Interviewer: How does the starting design, a 66-residue minibinder, sit on this Rha family transcriptional regulator from Acinetobacter gerneri?

Target: MPKYSRWDDRITFSSLDIAALINKDHKHVKRDIRLIMTNNCVKELEKYKGVYLDKYKRKQSMYLLNTNLIKLLKQHYQRRSPEVSNLIAEHMMTVYKAHNEDIERKVNKFFEMWEPGCK

Starting binder: SSEKIYRLVEKLSRRFPNISRREVARVVIELSEEYPDAENDPEVFALLEAEIVEVLSEIQRMEENQ

The predicted pose of the binder on its target:
Amino acid sequence: MPKYSRWDDRITFSSLDIAALINKDHKHVKRDIRLIMTNNCVKELEKYKGVYLDKYKRKQSMYLLNTNLIKLLKQHYQRRSPEVSNLIAEHMMTVYKAHNEDIERKVNKFFEMWEPGCK
Amino acid sequence: SSEKIYRLVEKLSRRFPNISRREVARVVIELSEEYPDAENDPEVFALLEAEIVEVLSEIQRMEENQ
């Protein structure tokens, strides 16, 4: 979980990774995300757009969800597919943990550079 | 890795003495990634610092309300 409200948008979750995680066609996950955005009056839709390269090196679209949107997506699947909802929650925790570990490494390097010999 | 960022950590640690220096550094380092030009542009650096202060203030309020 992000520790600060201002960081809600910093950590993102790709629709491509979510589709692979829950074993659902990416175009169907994108459709579900569009439905959620419409139903919740989400503004600034360009903010959440991303691109990736498919196996033929062509640019394809995806969504990069913030914490709020991935929570809404998790909720969308909860009633009919609680297993899918649980996979999404587990994925969120994995992504947050990886982010925290990355930042800890950078903090360690920062203090090693500016305060060598301090533990 | 910039000296400006290190001095900012020192400055903000003094301003927020109840937040550990390591946590101040964590916030500074994490947010500085959103402002890669801050070292070379004083206006961008001021925006970065303002955002860091807002985050540290939020942390302080959360700790006071626990």

Designer: Helix 2 lies across target W7, I103 and V107, with charged contacts around them. Helix 1 covers target F110 and W114, and helix 3 meets target Y4, S5 and R6. All structures and effects on binding here are a model's estimates, presumably reasonable but never measured.

Interviewer: The first mutant combines R21K and E33D. Binder R21 forms a salt bridge with target E115, and E33 with target R10 and K106. What happens?

Designer: The pair is predicted to be harmless. K21 keeps its bridge and touches target F111, while the shorter D33 bridges only to K106. The link from 33 to R10 seems dispensable. The start remains the incumbent, our best design so far.

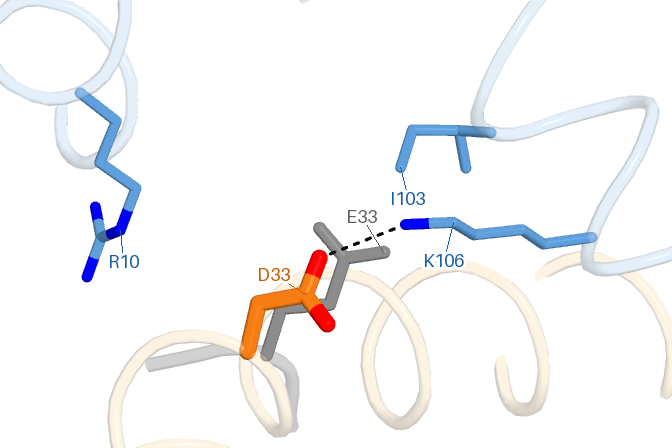
E33D beside target R10, I103 and K106, with the old side chain gray, the new one orange and target residues blue. Dashes in these pictures mark polar contacts in a single prediction; only those that persist from model to model count as bonds in the text.

Interviewer: What about E23K, V27L, I29T and E33A? E23 contacts target K3 and Y4, V27 touches Y4 and W7, I29 rests on K106, V107 and F110, and E33 has those bridges.

Designer: Predicted affinity falls sharply, and no reliable binding position emerges. Removing two acids that pair with target bases could matter, as could shrinking the nonpolar I29. The effects can't be separated.

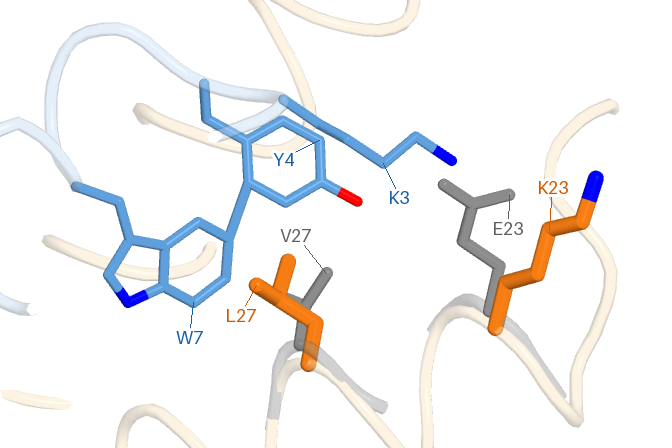
E23K and V27L overlaid on the earlier pose, near target K3, Y4 and W7.

Interviewer: And E23M with E33Q, neutralizing the partners of target K3, R10 and K106?

Designer: The prediction is essentially level. M23 makes no lasting contact, and Q33 hydrogen-bonds to target K106. Neither negative charge appears essential.

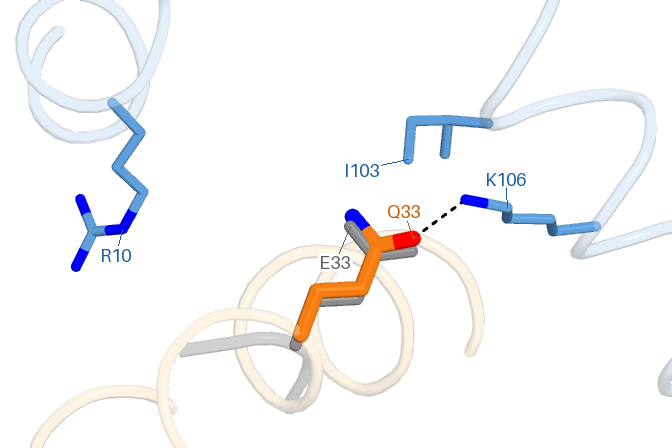
E33Q with target R10, I103 and K106.

Interviewer: Take I29P and E33K, replacing the isoleucine on target K106, V107 and F110 and the glutamate paired with R10 and K106.

Designer: That is computed to be strongly unfavorable. P29 touches only F110, and K33 puts positive charge near K106. Lost packing, a proline disturbing the helix and charge repulsion are all plausible causes.

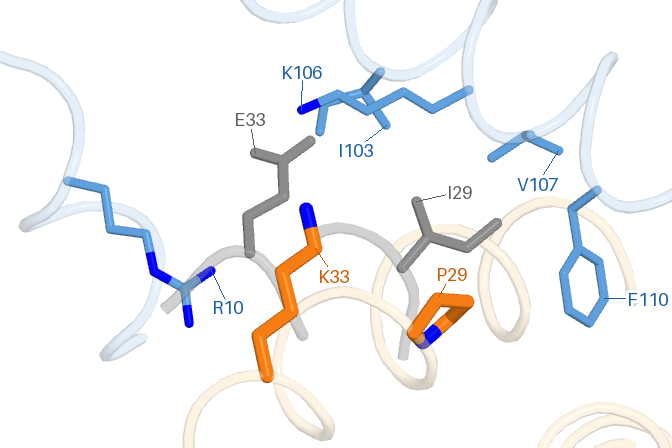
I29P and E33K with target R10, I103, K106, V107 and F110.

Interviewer: How about E30Q and E51D? E30 contacts target W7, H99 and I103 and bridges to R10, while E51 leans on target R6.

Designer: Predicted affinity hardly moves. Q30 gives up R10 but keeps the W7 and I103 packing and the hydrogen bond to H99, which may suffice. D51 has no consistent partner.

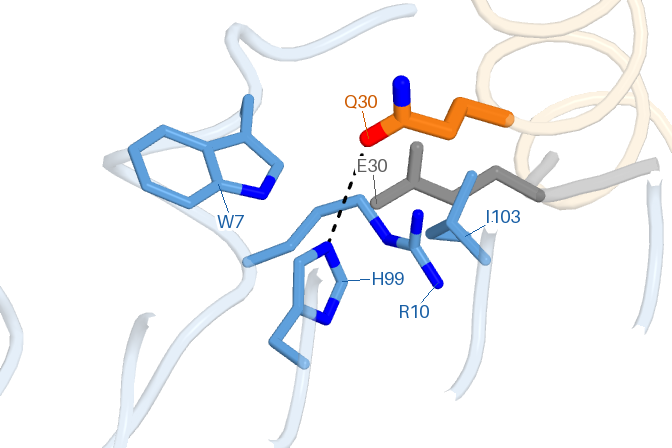
E30Q among target W7, R10, H99 and I103.

Interviewer: I5M and E51I alter a residue grazing target F110 and the one against target R6. What follows?

Designer: The mutant comes out about even in the prediction. M5 still only grazes F110, and I51 still packs against R6, so these contacts apparently tolerate other side chains.

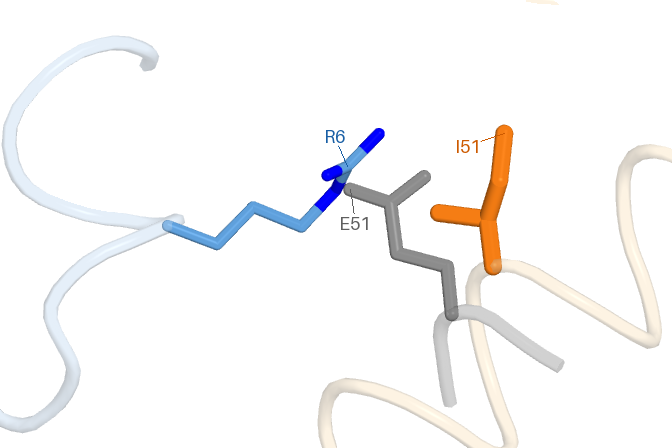
E51I next to target R6.

Interviewer: Consider E3L and E30W. E3 lies against target W114, and E30 sits among target W7, R10, H99 and I103.

Designer: Together they are predicted to be harmless. L3 stays on W114, and W30 packs against W7, R10 and I103 without glutamate's polar bonds. Added packing may offset their loss.

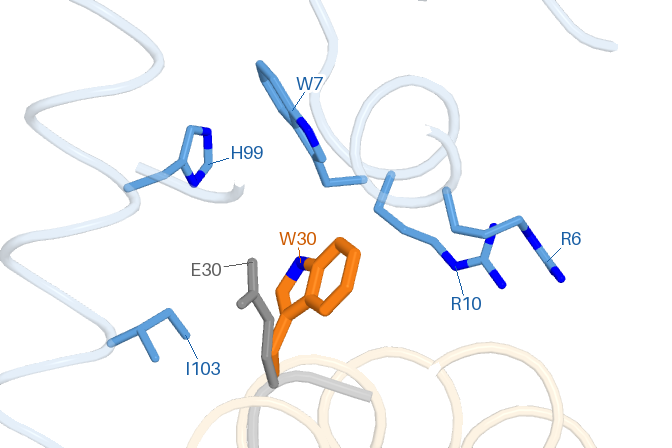
E30W with target R6, W7, R10, H99 and I103.

Interviewer: What of R22N and I29N? R22 bridges to target E104, hydrogen-bonds to N108 and touches V107, which I29 covers along with K106 and F110.

Designer: This comes out far behind in the prediction, with no trustworthy pose. Asparagine is probably too short to replace arginine's contacts and too polar to replace isoleucine's, though either loss might dominate.

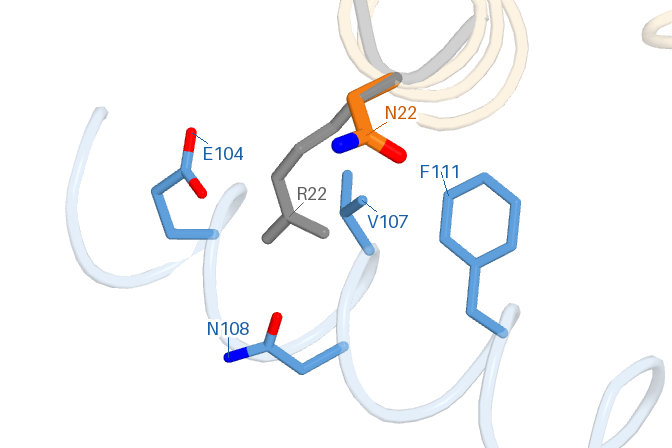
R22N overlaid on the earlier pose, near target E104, V107, N108 and F111.

Interviewer: And R22P with I29W, at those same two positions flanking target V107?

Designer: They are predicted to be very harmful, and the model can't place the binder with confidence. Proline may distort helix 2, and tryptophan may be too bulky for the space isoleucine fills.

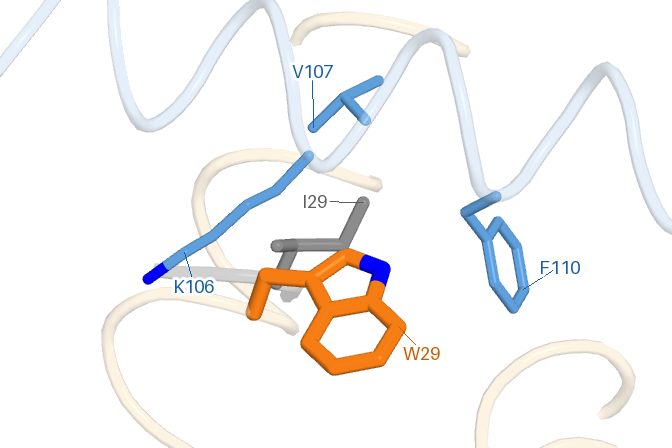
I29W with target K106, V107 and F110.

Interviewer: Now I5L, E23Y, E34P and E51M. I5 brushes target F110, E23 contacts K3 and Y4, E34 bridges to R10, and E51 touches R6.

Designer: Predicted affinity stays about the same. L5 packs on target F110 and Y23 on target M1 and P2, while P34 and M51 lose steady contact. Even proline is tolerated at 34, perhaps because it lies at the end of the helix.

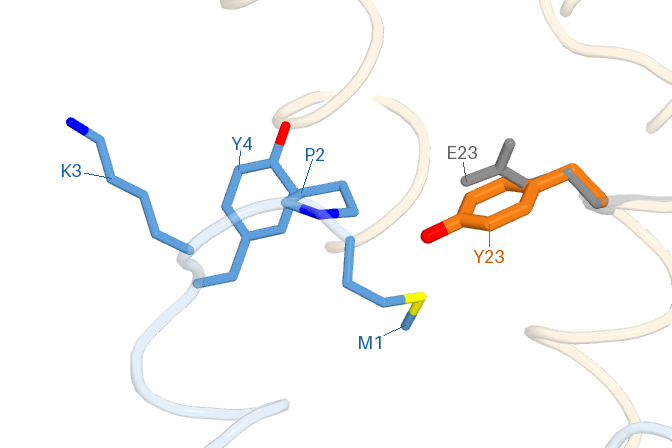
E23Y near target M1, P2, K3 and Y4.

Interviewer: How does E3D, I29Q, E30K and V55I fare? E3 touches target W114, I29 the patch around V107, E30 the one around R10, and V55 touches Y4, R6 and W7.

Designer: The set is computed to be highly unfavorable, leaving the pose uncertain. Q29 would put a polar group on a largely nonpolar surface, and K30 might repel target R10, but neither is tested alone.

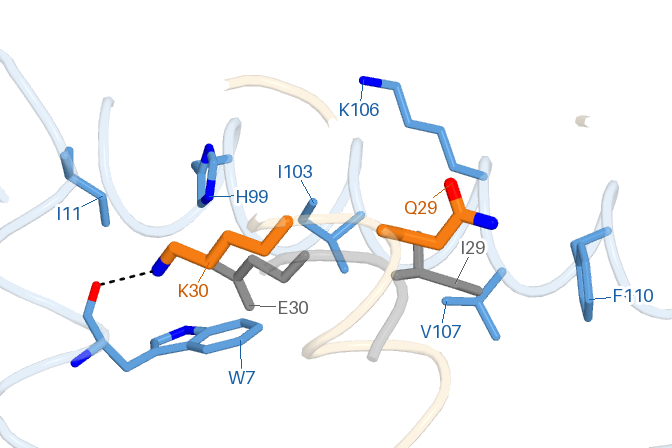
E30K and I29Q with target W7, I11, H99, I103, K106, V107 and F110.

Interviewer: What about R21Y and R26F? R21 pairs with target E115. R26 pairs with target E104, hydrogen-bonds to N100 and lies over I103 and V107.

Designer: Predicted affinity rises, and this mutant becomes the incumbent. Y21 packs against target F111, and F26 against K3, N100, I103, E104 and V107. Rings covering nonpolar surface seem to outweigh the lost salt bridges, though the two substitutions share the credit. Binder E30 also gains a hydrogen bond to target Y4, and E34 a bridge to R6.

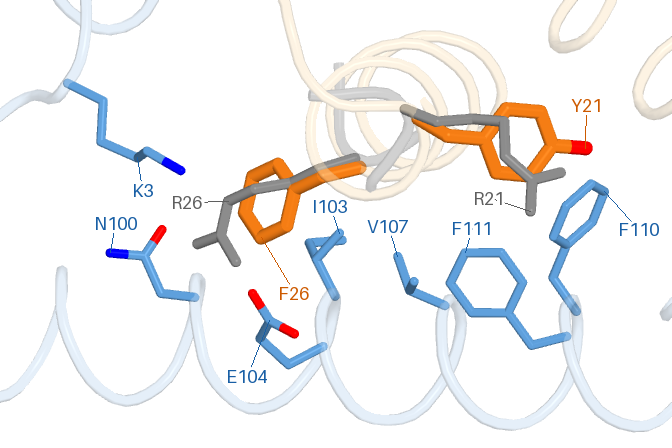
R26F and R21Y with target K3, N100, I103, E104, V107, F110 and F111.

Interviewer: On that background, take S1A, E3F, E30L and Y35N. S1 has no stable contact, E3 touches target W114, and Y35 skims R10. E30 now hydrogen-bonds to target Y4, W7 and H99 and bridges to R6.

Designer: The mutant falls far behind in the prediction and has no dependable pose. Leucine can't make E30's polar bonds, but tryptophan was tolerated there earlier, so the cause is unclear.

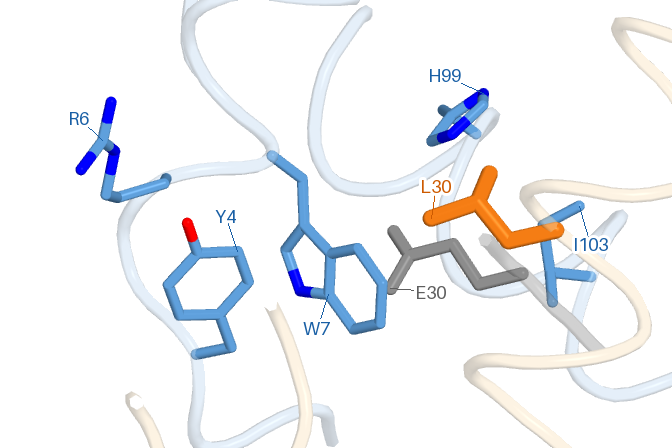
E30L with target Y4, R6, W7, H99 and I103.

Interviewer: And F26W with I29T? F26 covers target I103, V107 and their neighbors, and I29 touches K106, V107 and F110.

Designer: Predicted affinity drops steeply. W26 keeps most of its partners, trading target K3 for P2, while T29 loses F110. The smaller, more polar threonine is a likely cause, although the larger ring may also shift the fit.

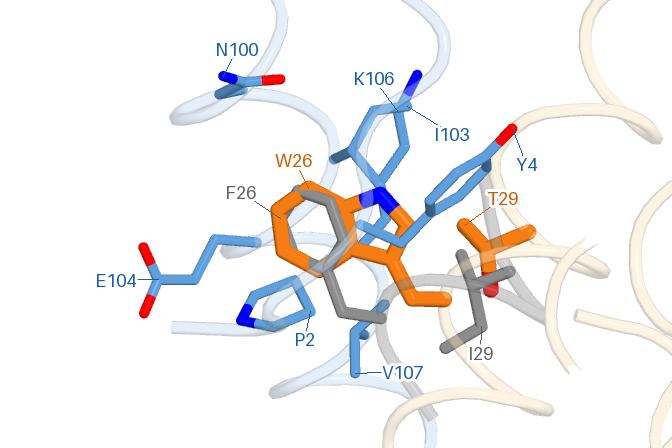
F26W and I29T with target P2, Y4, N100, I103, E104, K106 and V107.

Interviewer: Consider E3P, I29R, L31M and E34T. E3 rests on target W114, I29 on K106, V107 and F110, and L31 on R6, while E34 bridges to R6 and R10.

Designer: They are computed to be very unfavorable, with no convincing placement. R29 would bring positive charge beside target K106, and T34 can't form salt bridges. Either could contribute.

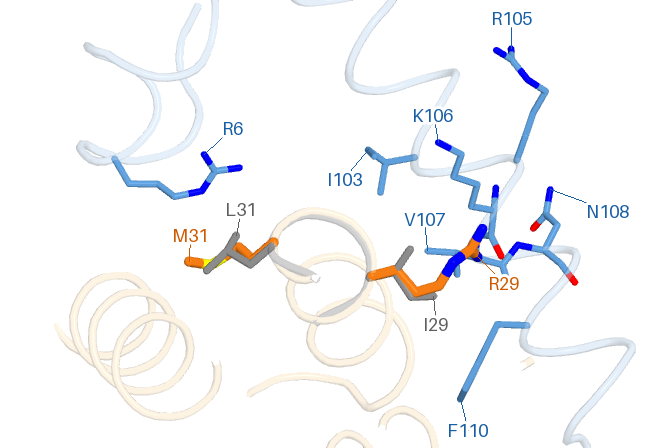
I29R and L31M overlaid on the earlier pose, with target R6, I103, R105, K106, V107, N108 and F110.

Interviewer: What about I5Q, Y6Q, E23Q and E51D? In the incumbent, I5 and E23 lack steady contacts, Y6 packs on target F110 and W114, and E51 bridges to target R10.

Designer: This comes out far ahead in the prediction and becomes the incumbent. Q6 keeps both aromatic partners, while Q5 and Q23 lightly touch target F110 and K3, respectively. D51 bridges to target R6, and F26 now reaches target W7. The fit may be closer, but these contacts don't fully explain so large a gain, and E51D brought none in an earlier pairing.

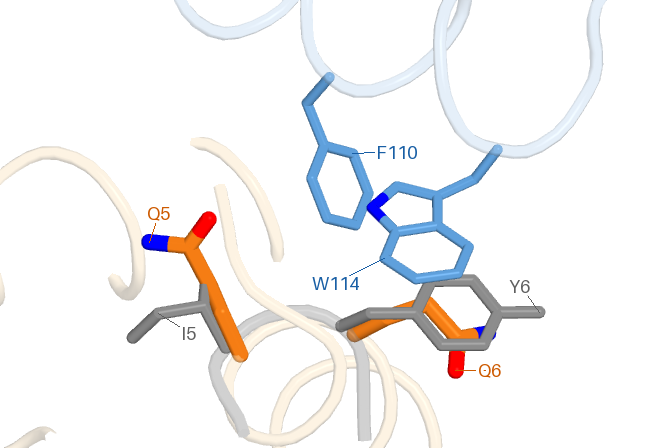
Y6Q and I5Q beside target F110 and W114.

Interviewer: And S2P with E34D? S2 grazes target W114, and E34 bridges to target R6 and R10.

Designer: No real change is predicted, so the incumbent stands. P2 touches target M113, and D34 keeps both bridges, suggesting that either acid can reach.

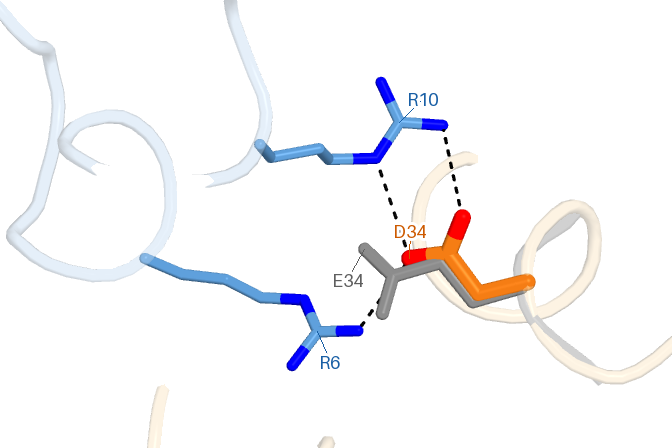
E34D with target R6 and R10.

Interviewer: Which design is best overall?

Designer: The one carrying I5Q, Y6Q, R21Y, E23Q, R26F and E51D. It is predicted to bind far better than the start, with a confidently modelled interface.

Final binder: SSEKQQRLVEKLSRRFPNISYRQVAFVVIELSEEYPDAENDPEVFALLEADIVEVLSEIQRMEENQ

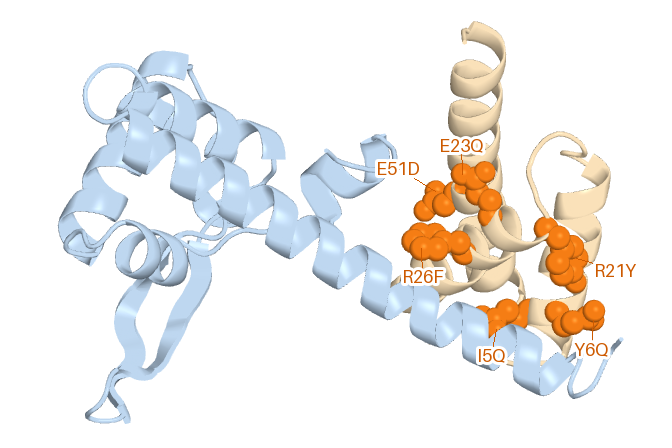
The final complex, target pale blue and binder pale orange, with side chains that differ from the start as orange spheres.

Interviewer: What does this target want from a binder?

Designer: The predictions favor nonpolar packing from helix 2: isoleucine at 29 against target V107 and F110, phenylalanine at 26 over I103 and V107, and tyrosine at 21 on F111. Every mutant replacing I29 fares much worse, although each carries other substitutions. Keep R22 for target E104 and N108, with the same caveat.

Around that core, the best model has glutamine at 6 against target F110 and W114, V55 and I59 on Y4, and E30 hydrogen-bonding to Y4, W7 and H99. Acids at 33, 34 and 51 complement target K106, R10 and R6, though these positions accepted neutral residues in the starting design. The predictions argue against proline in the heart of helix 2, positive charge facing those target bases, and polar or oversized side chains at 29.